# Nanobody variants against a katanin p80 C-terminal domain protein

Target, a katanin p80 subunit C-terminal domain-containing protein from seed plants: MVVQQMWGRKDVKGLISALEKMSDHAVSADIVGVLIDKSDIITLDLCTCLLPVLTSLLDSKMDRHLGICMEILLKLVKTFGPLIHSTLSAGPSVGIDIQAEQRLERCNLCFIELEKISRSLLSLTRKGGSIAKSALELNLALQGMDKFMQSNMKNHSLD

Starting nanobody (VHH): QLQLVESGGGLVQPGGSLRLSCAASGFTFSTFLMAWVRQPHGKGLEYIATIYSSGSRTWYSDSVKGRFTISRDNAKNTLYLQMNSLKPEDTAMYYCARLLIRGGESHVSYKGQGTQVTVSS

The two are predicted to dock like this:
């Protein structure tokens, strides 16, 4: 009931937040399946809310849920990966820019969630079949981010 | 609202061990990179260990590698530092820190009040 009301009112962010609270893989997979075909409505802000739902969905025992989850993850990584990387690599901007700081925070949150997802993919690459193929494709798409993670582990600032 | 509260410091003999804890509240602990930083008396801060949100990736400074172990329990919102084979030069105030990535580097975005570790005969 509440989920369908939010969808009908175009409150996609509210819908995603409800999915996280419900922790129902079947409902989450259905909604994510709709979002795959509407990927142009997914903003960076929505991505911050969606990634935790997808992390949870990777724990599903159903191959359909895993397939849907990895398909949207691939779209998100291809769409937002370059922005996340460039934002995290950029030094501070001149002056106070609240919108730039909010973008940095969102990119940090997305980056951390993608790190969790990257770890989860290792077990999925061993499952065989279409699931392993999808996990390998997603792992390749995350390769630049994995290199950034390794480099970042050695770089610290005390300003 | 945001708090990082360190505990477990104290006086210990060279060669001894201590376990530091950091209780986190006011933010979603499991979504952040965390670190331990320390400040010897009259000196600057230094990073000693960093851990990614899942706990799967860690880093240690050369001065503590092999002796210290950083870990986290995301269910308890707690960061840990196991310190073994302690030396007098490990004497410092130890801080729990939440990190933010900017410019390809990890920066302290919030630091606790610290817990004192003193290694002396």
């Amino acid at each position: 009931m509440v989920v369908q009301q939010m969808w009908g009112r175009k409150d996609v962010k509210g819908l995603i937040s409800a999915l996280e609270k419900m922790s129902d893989h079947a409902v989450s997979a259905d909604i994510v399946g709709v979002l795959i075909d509407k990927s142009d409505i997914i903003t960076l802000d929505l991505c911050t809310c969606l990634l935790p739902v997808l992390t949870s969905l990777l724990d599903s025992k159903m191959d359909r849920h895993l397939g849907i989850c990895m398909e949207i993850l691939l779209k998100l990584v291809k769409t937002f990966g370059p922005l996340i990387h460039s934002t995290l690599s950029a030094g501070p901007s001149v002056g106070i820019d609240i919108q730039a700081e909010q973008r940095l925070e969102r990119c940090n949150l997305c980056f951390i969630e993608l790190e969790k997802i990257s770890r989860s993919l290792l077990s999925l690459t061993r499952k065989g079949g279409s699931i392993a193929k999808s996990a390998l494709e997603l792992n390749l798409a995350l390769q630049g981010m994995d290199k950034f993670m390794q480099s970042n582990m050695k770089n610290h600032s005390l300003d | 609202q945001l708090q990082l509260v360190e505990s477990g410091g104290g006086l210990v003999q060279p060669g001894g061990s201590l376990r530091l804890s950091c209780a986190a509240s006011g933010f979603t602990f499991s979504t952040f990179l965390m670190a331990w930083v320390r400040q010897p008396h009259g000196k600057g801060l230094e990073y000693i260990a960093t851990i990614y949100s899942s706990g799967s990736r860690t880093w240690y400074s050369d001065s503590v590698k092999g002796r210290f172990t950083i870990s986290r329990d995301n269910a308890k919102n707690t960061l840990y530092l196991q310190m073994n084979s302690l030396k007098p030069e490990d004497t410092a105030m130890y801080y729990c820190a939440r990190l933010l990535i900017r410019g390809g580097e990890s920066h302290v975005s919030y630091k606790g009040q610290g817990t004192q570790v003193t290694v002396s005969s």

The site was largely helical, spanning target residues E101 to R119 and D146 to K154, with T48 and P52 alongside. It also took in L88 to P92, where a helix runs into a loop, and the strand and tail from N155 to D159. Both chains are numbered sequentially, without an antibody numbering scheme.

All structures and outcomes described here are computed predictions that have not been checked by experiment. Each trial was made from the best design so far, called the reference, and compared with it.

## 1. S54->D

With S54->D, predicted binding was stronger. The serine had hydrogen-bonded to target E115, whereas the aspartate lay against target K116. A negative charge may suit this spot because both K116 and nearby R119 are positive. Contacts also shifted elsewhere: binder F32 reached target E105, and target N152 lost hydrogen bonds with binder Y52 and G104 while gaining one with S106. The variant became the reference.

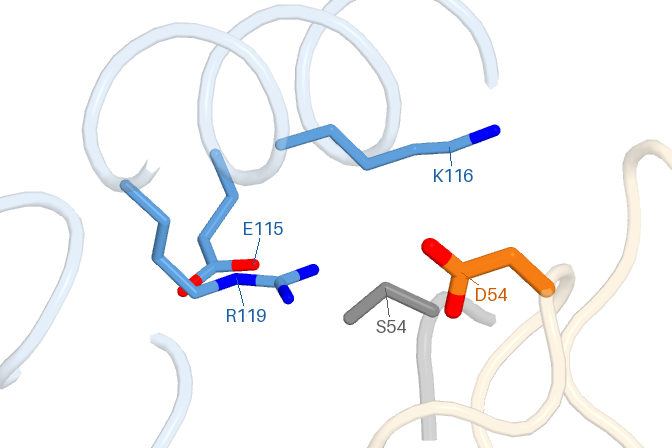
S54->D near target E115, K116 and R119, with the old side chain in gray, the new one in orange and target residues in blue. Each close-up shows one of several predicted models, with close polar atoms joined by dashes; the discussion ignores those that don't recur across predictions.

## 2. T31->E

T31->E left predicted affinity about the same. The threonine had only grazed target L109 and I112, and the longer glutamate settled against L109 without forming a salt bridge. Packing elsewhere showed both gains and losses, so the added reach apparently bought little. The mutation was not kept.

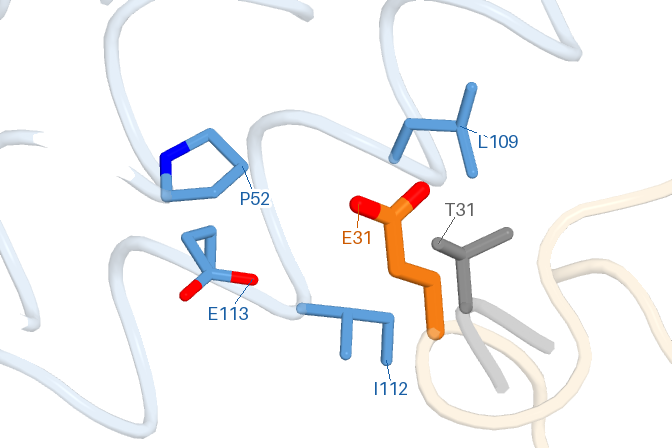
T31->E beside target P52, L109, I112 and E113.

## 3. T31->R/R98->N

The pair T31->R/R98->N was expected to enhance affinity. In place of threonine's glancing contact, R31 formed a salt bridge with target E113, hydrogen-bonded to the backbone of T48 and L109, and rested on P52 and L109. Arginine suits such a mixed patch, since its long stem can cover nonpolar groups while its charged tip reaches oxygen atoms.

Binder R98 had made a salt bridge with target E105, and N98 found no lasting contact to replace it. The new contacts pointed to position 31 as the source of the gain, but this trial could not separate the mutations. Both were carried forward.

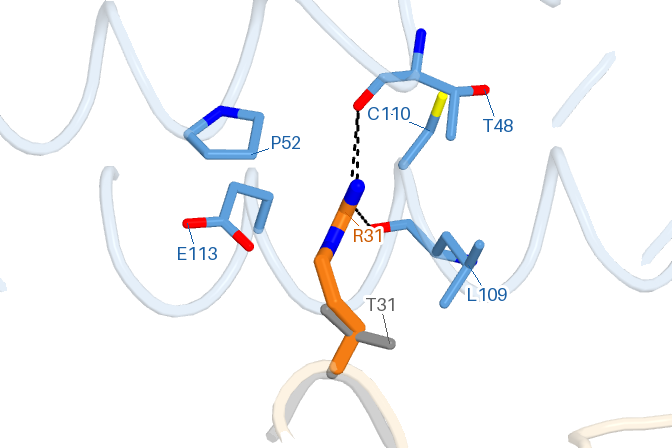
T31->R among target T48, P52, L109, C110 and E113.

## 4. T50->Y/S56->Q

The modelled interaction got much weaker with T50->Y/S56->Q. Binder T50 had scarcely reached target M153 and N155, while the tyrosine packed against M153 and H156 and hydrogen-bonded to the M153 backbone. At binder position 56, glutamine lost the serine's hydrogen bond to target R119 and found no steady partner. Binder Y52 also lost its hydrogen bond to target E115, and binder D54 its contact with target K116.

The larger side chains may have displaced this part of the nanobody, although neither could be blamed alone. The reference stayed as it was.

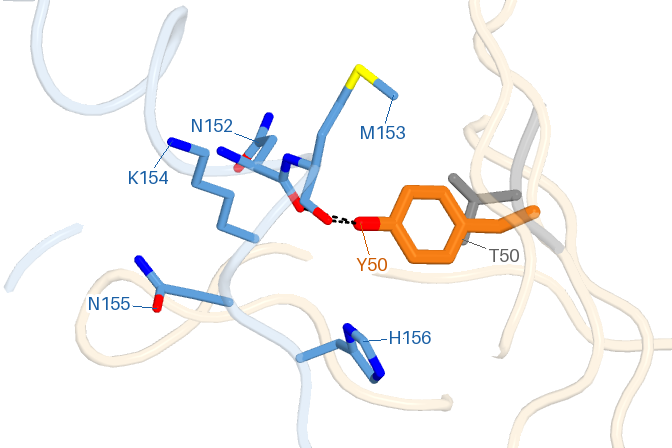
T50->Y next to the target stretch from N152 to H156.

## 5. T50->N

Predicted binding was essentially unchanged by T50->N. Like the tyrosine before it, the asparagine hydrogen-bonded to the backbone of target M153. Binder R57 gained contacts with target D146 and Q150, and binder I101 with target M149. These additions did not explain the flat result, though a new polar contact often only repays the cost of shedding water. T50 was retained.

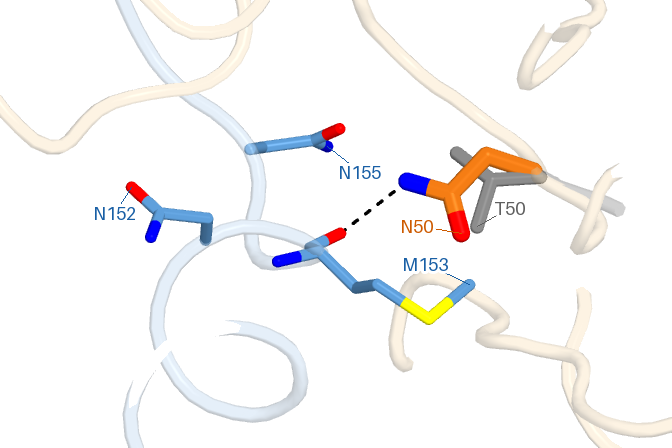
T50->N with target N152, M153 and N155.

## 6. R31->N

R31->N sharply decreased predicted affinity. Asparagine still touched target L109, but the salt bridge to E113, the backbone hydrogen bonds and the packing on P52 all disappeared. A short, neutral side chain presumably could not span the patch. Because binder N98 was present in both designs, this comparison showed that the arginine mattered in its own right, and it stayed in the reference.

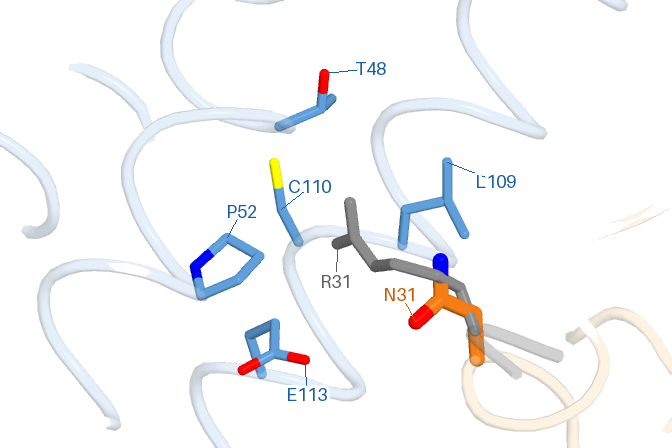
R31->N facing target T48, P52, L109 and E113.

## 7. S53->W

S53->W was expected to reduce affinity. The serine had hydrogen-bonded to target K116. Tryptophan spread across target F111, I112, E115 and K116 and hydrogen-bonded to E115, but other contacts suffered. Binder R31 gained a salt bridge with target E20 while losing its bond to the L109 backbone, and binder F32 and Y52 lost, respectively, packing on target E105 and a hydrogen bond to target E115.

Making room for the large ring may have cost more than its own contacts returned. The mutation was dropped.

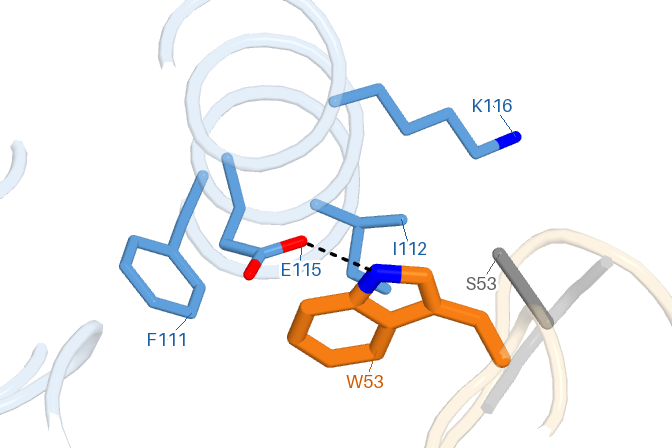
S53->W against target F111, I112, E115 and K116.

## 8. G103->V

With G103->V, predicted binding was far weaker. The glycine, in the nanobody's long CDR3 loop, had formed backbone-to-backbone hydrogen bonds with target L88 and A90. The variant could not be placed reliably on the target, so its contacts were unknown. A branched side chain probably obstructed that close approach or disfavored a turn that glycine makes easily. The reference kept G103.

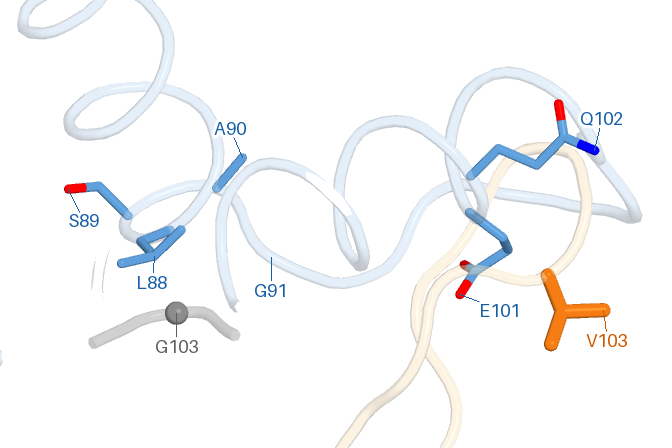
G103->V laid onto the earlier design's pose, near target L88, S89, A90 and G91.

## 9. R31->Y

The modelled interaction got weaker after R31->Y. Tyrosine preserved the packing on target P52 and L109 and hydrogen-bonded to E20, but gave up the E113 salt bridge and the bonds to the target backbone. Gains elsewhere, including a hydrogen bond from binder Y47 to target S157, did not compensate.

The loss was smaller than with asparagine, suggesting that packing supplied part of arginine's value and its charged tip the rest. R31 remained.

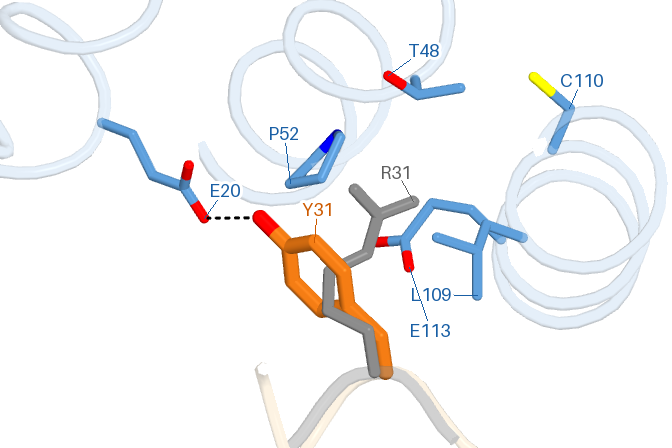
R31->Y surrounded by target E20, T48, P52, L109 and E113.

## 10. I101->N

Predicted affinity decreased greatly with I101->N. The isoleucine had nestled among target L88, F111, F148 and N152, with its backbone hydrogen-bonded to N108. No dependable binding arrangement emerged for the variant. Asparagine is similar in size but polar, and it would likely find too few hydrogen-bond partners in this mostly hydrophobic pocket. The reference was unchanged.

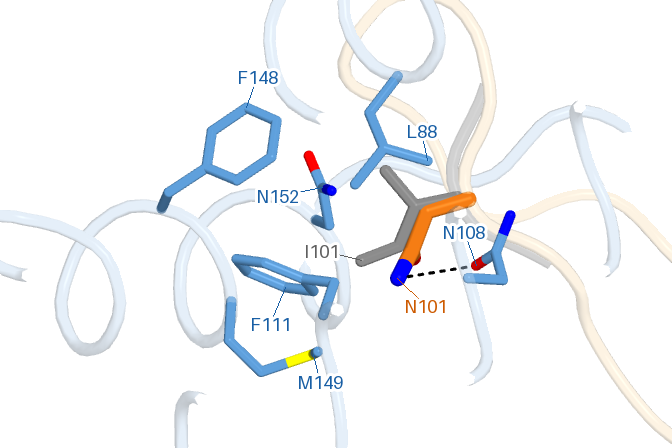
I101->N amid target L88, N108, F111, F148 and N152.

## 11. Y52->K/W59->T

Together, Y52->K/W59->T made predicted binding much weaker. Binder Y52 had packed against target I112 and E115 and hydrogen-bonded to both, to I112 through its backbone. Lysine formed a salt bridge with E115 but brought a positive charge close to target R119. At binder position 59, threonine still touched target M153, though it offered far less surface than tryptophan.

Binder S56 also lost its hydrogen bond to target R119, and binder R57 its salt bridge to target E115. Charge repulsion or the removal of either ring could have been responsible. Neither mutation was kept.

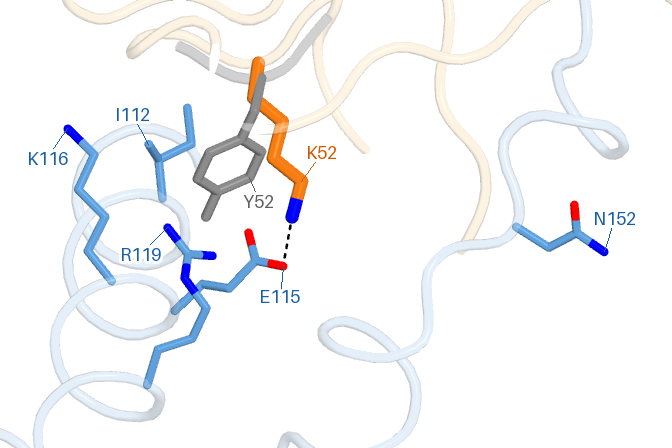
Y52->K near target I112, E115, K116 and R119.

## 12. Y52->W

Y52->W made no appreciable difference to the modelled interaction. Tryptophan retained both packing and a hydrogen bond with target E115, while trading the tyrosine's contacts with I112 for packing on F111. Either aromatic hydrogen-bond donor seemed able to serve here, and the reference kept Y52.

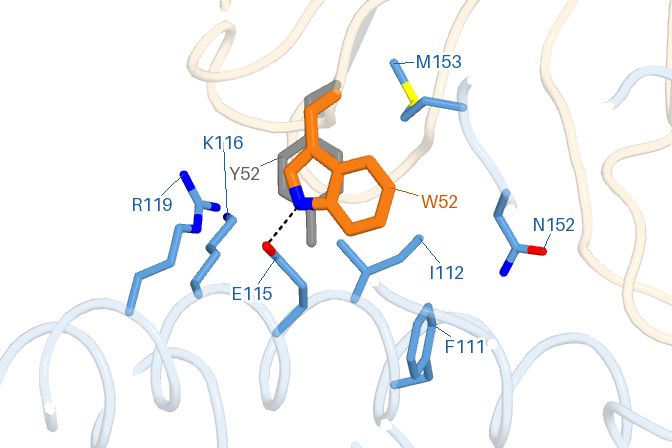
Y52->W alongside target F111, I112, E115 and M153.

## 13. E105->G

Predicted affinity increased with E105->G in the binder. The glutamate had lain against target H156 and hydrogen-bonded to it, whereas glycine bonded through its backbone to target N152. Binder Y47 gained packing and a hydrogen bond with target S157, and binder R57 moved its salt bridge from target E115 to D146. Binder I101 lost contact with target F148, and binder G104 its backbone bond to target L88.

Glycine's flexibility may have let the loop settle more comfortably against the target's C-terminal stretch. This variant became the reference.

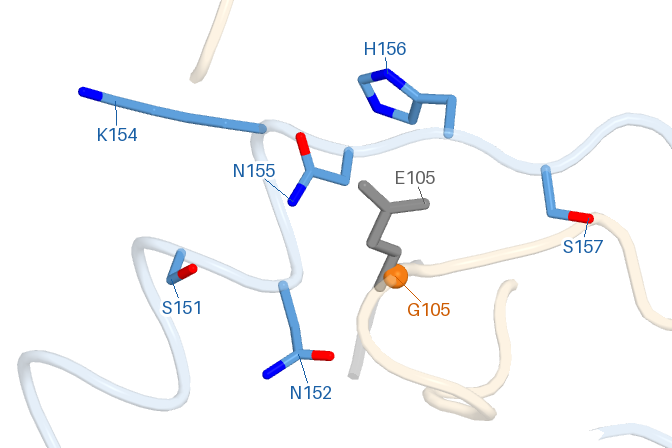
Binder E105->G beside target N152, N155, H156 and S157.

## 14. L99->F

L99->F was expected to reduce affinity substantially. The leucine had made no persistent contact with the target, and the variant's placement was uncertain, so contacts did not explain the loss. One possibility is that L99 supported CDR3 from within and the bulkier ring distorted the loop. The leucine was retained.

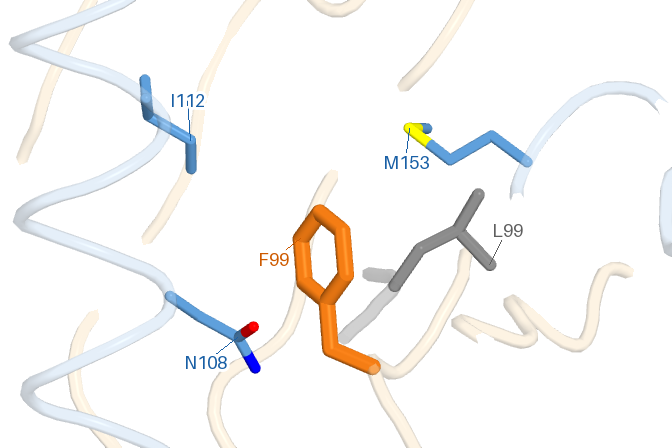
L99->F with target N108, I112 and M153.

## 15. L100->G

L100->G made the modelled interaction far weaker. The leucine had rested on target L104 and N108, one helical turn apart, and the variant yielded no trustworthy pose. Glycine removed that nonpolar side chain and may also have loosened the loop beside binder I101. The mutation was not carried forward.

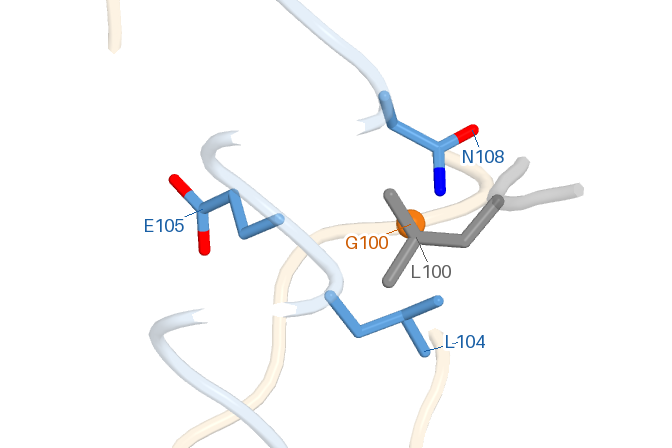
L100->G laid onto the earlier design's pose, by target L104, E105 and N108.

## The final design

The best design was the variant from trial 13, carrying T31->R/S54->D/R98->N/E105->G. Its predicted binding was far stronger than that of the start, and its interface was modelled with confidence. In this complex, binder D54 formed a salt bridge with target R119.

Final sequence: QLQLVESGGGLVQPGGSLRLSCAASGFTFSRFLMAWVRQPHGKGLEYIATIYSDGSRTWYSDSVKGRFTISRDNAKNTLYLQMNSLKPEDTAMYYCANLLIRGGGSHVSYKGQGTQVTVSS

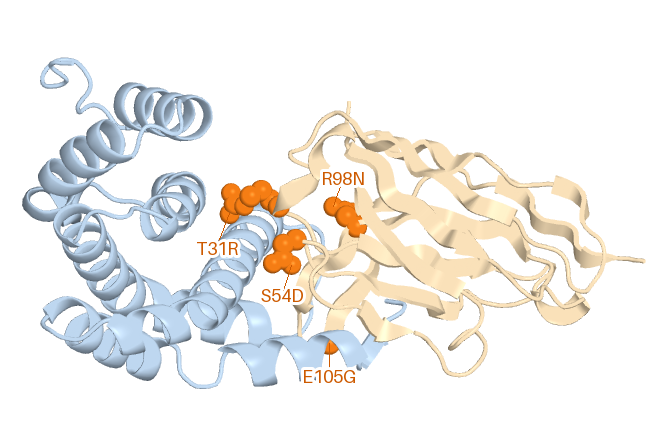
The whole final complex, with the target in pale blue, the binder in pale orange and the side chains that differ from the start as orange spheres.

## What this target wants from a binder

The predictions favored a CDR3 that combined hydrophobic packing with close backbone pairing. Binder L100 covered target L104 and N108, and binder I101 sat against target L88 and F111. Glycine suited binder positions 103 and 105, whose backbones bonded to the target, as did that of the untested S106.

Outside that loop, they favored arginine at binder position 31, reaching across target P52 and L109 to E113, and aspartate at 54, near target K116 and R119. Binder position 52 accepted tyrosine or tryptophan, and position 50 threonine or asparagine. The separate effect of binder N98 remained unknown.

The binder changes to avoid, according to the predictions, were asparagine or tyrosine at 31, a bulky ring at 53 or 99, loss of the side chain at 100, a polar residue at 101 and a branched one at 103. T50->Y/S56->Q and Y52->K/W59->T were also strongly disfavored, although they were assessed only as pairs.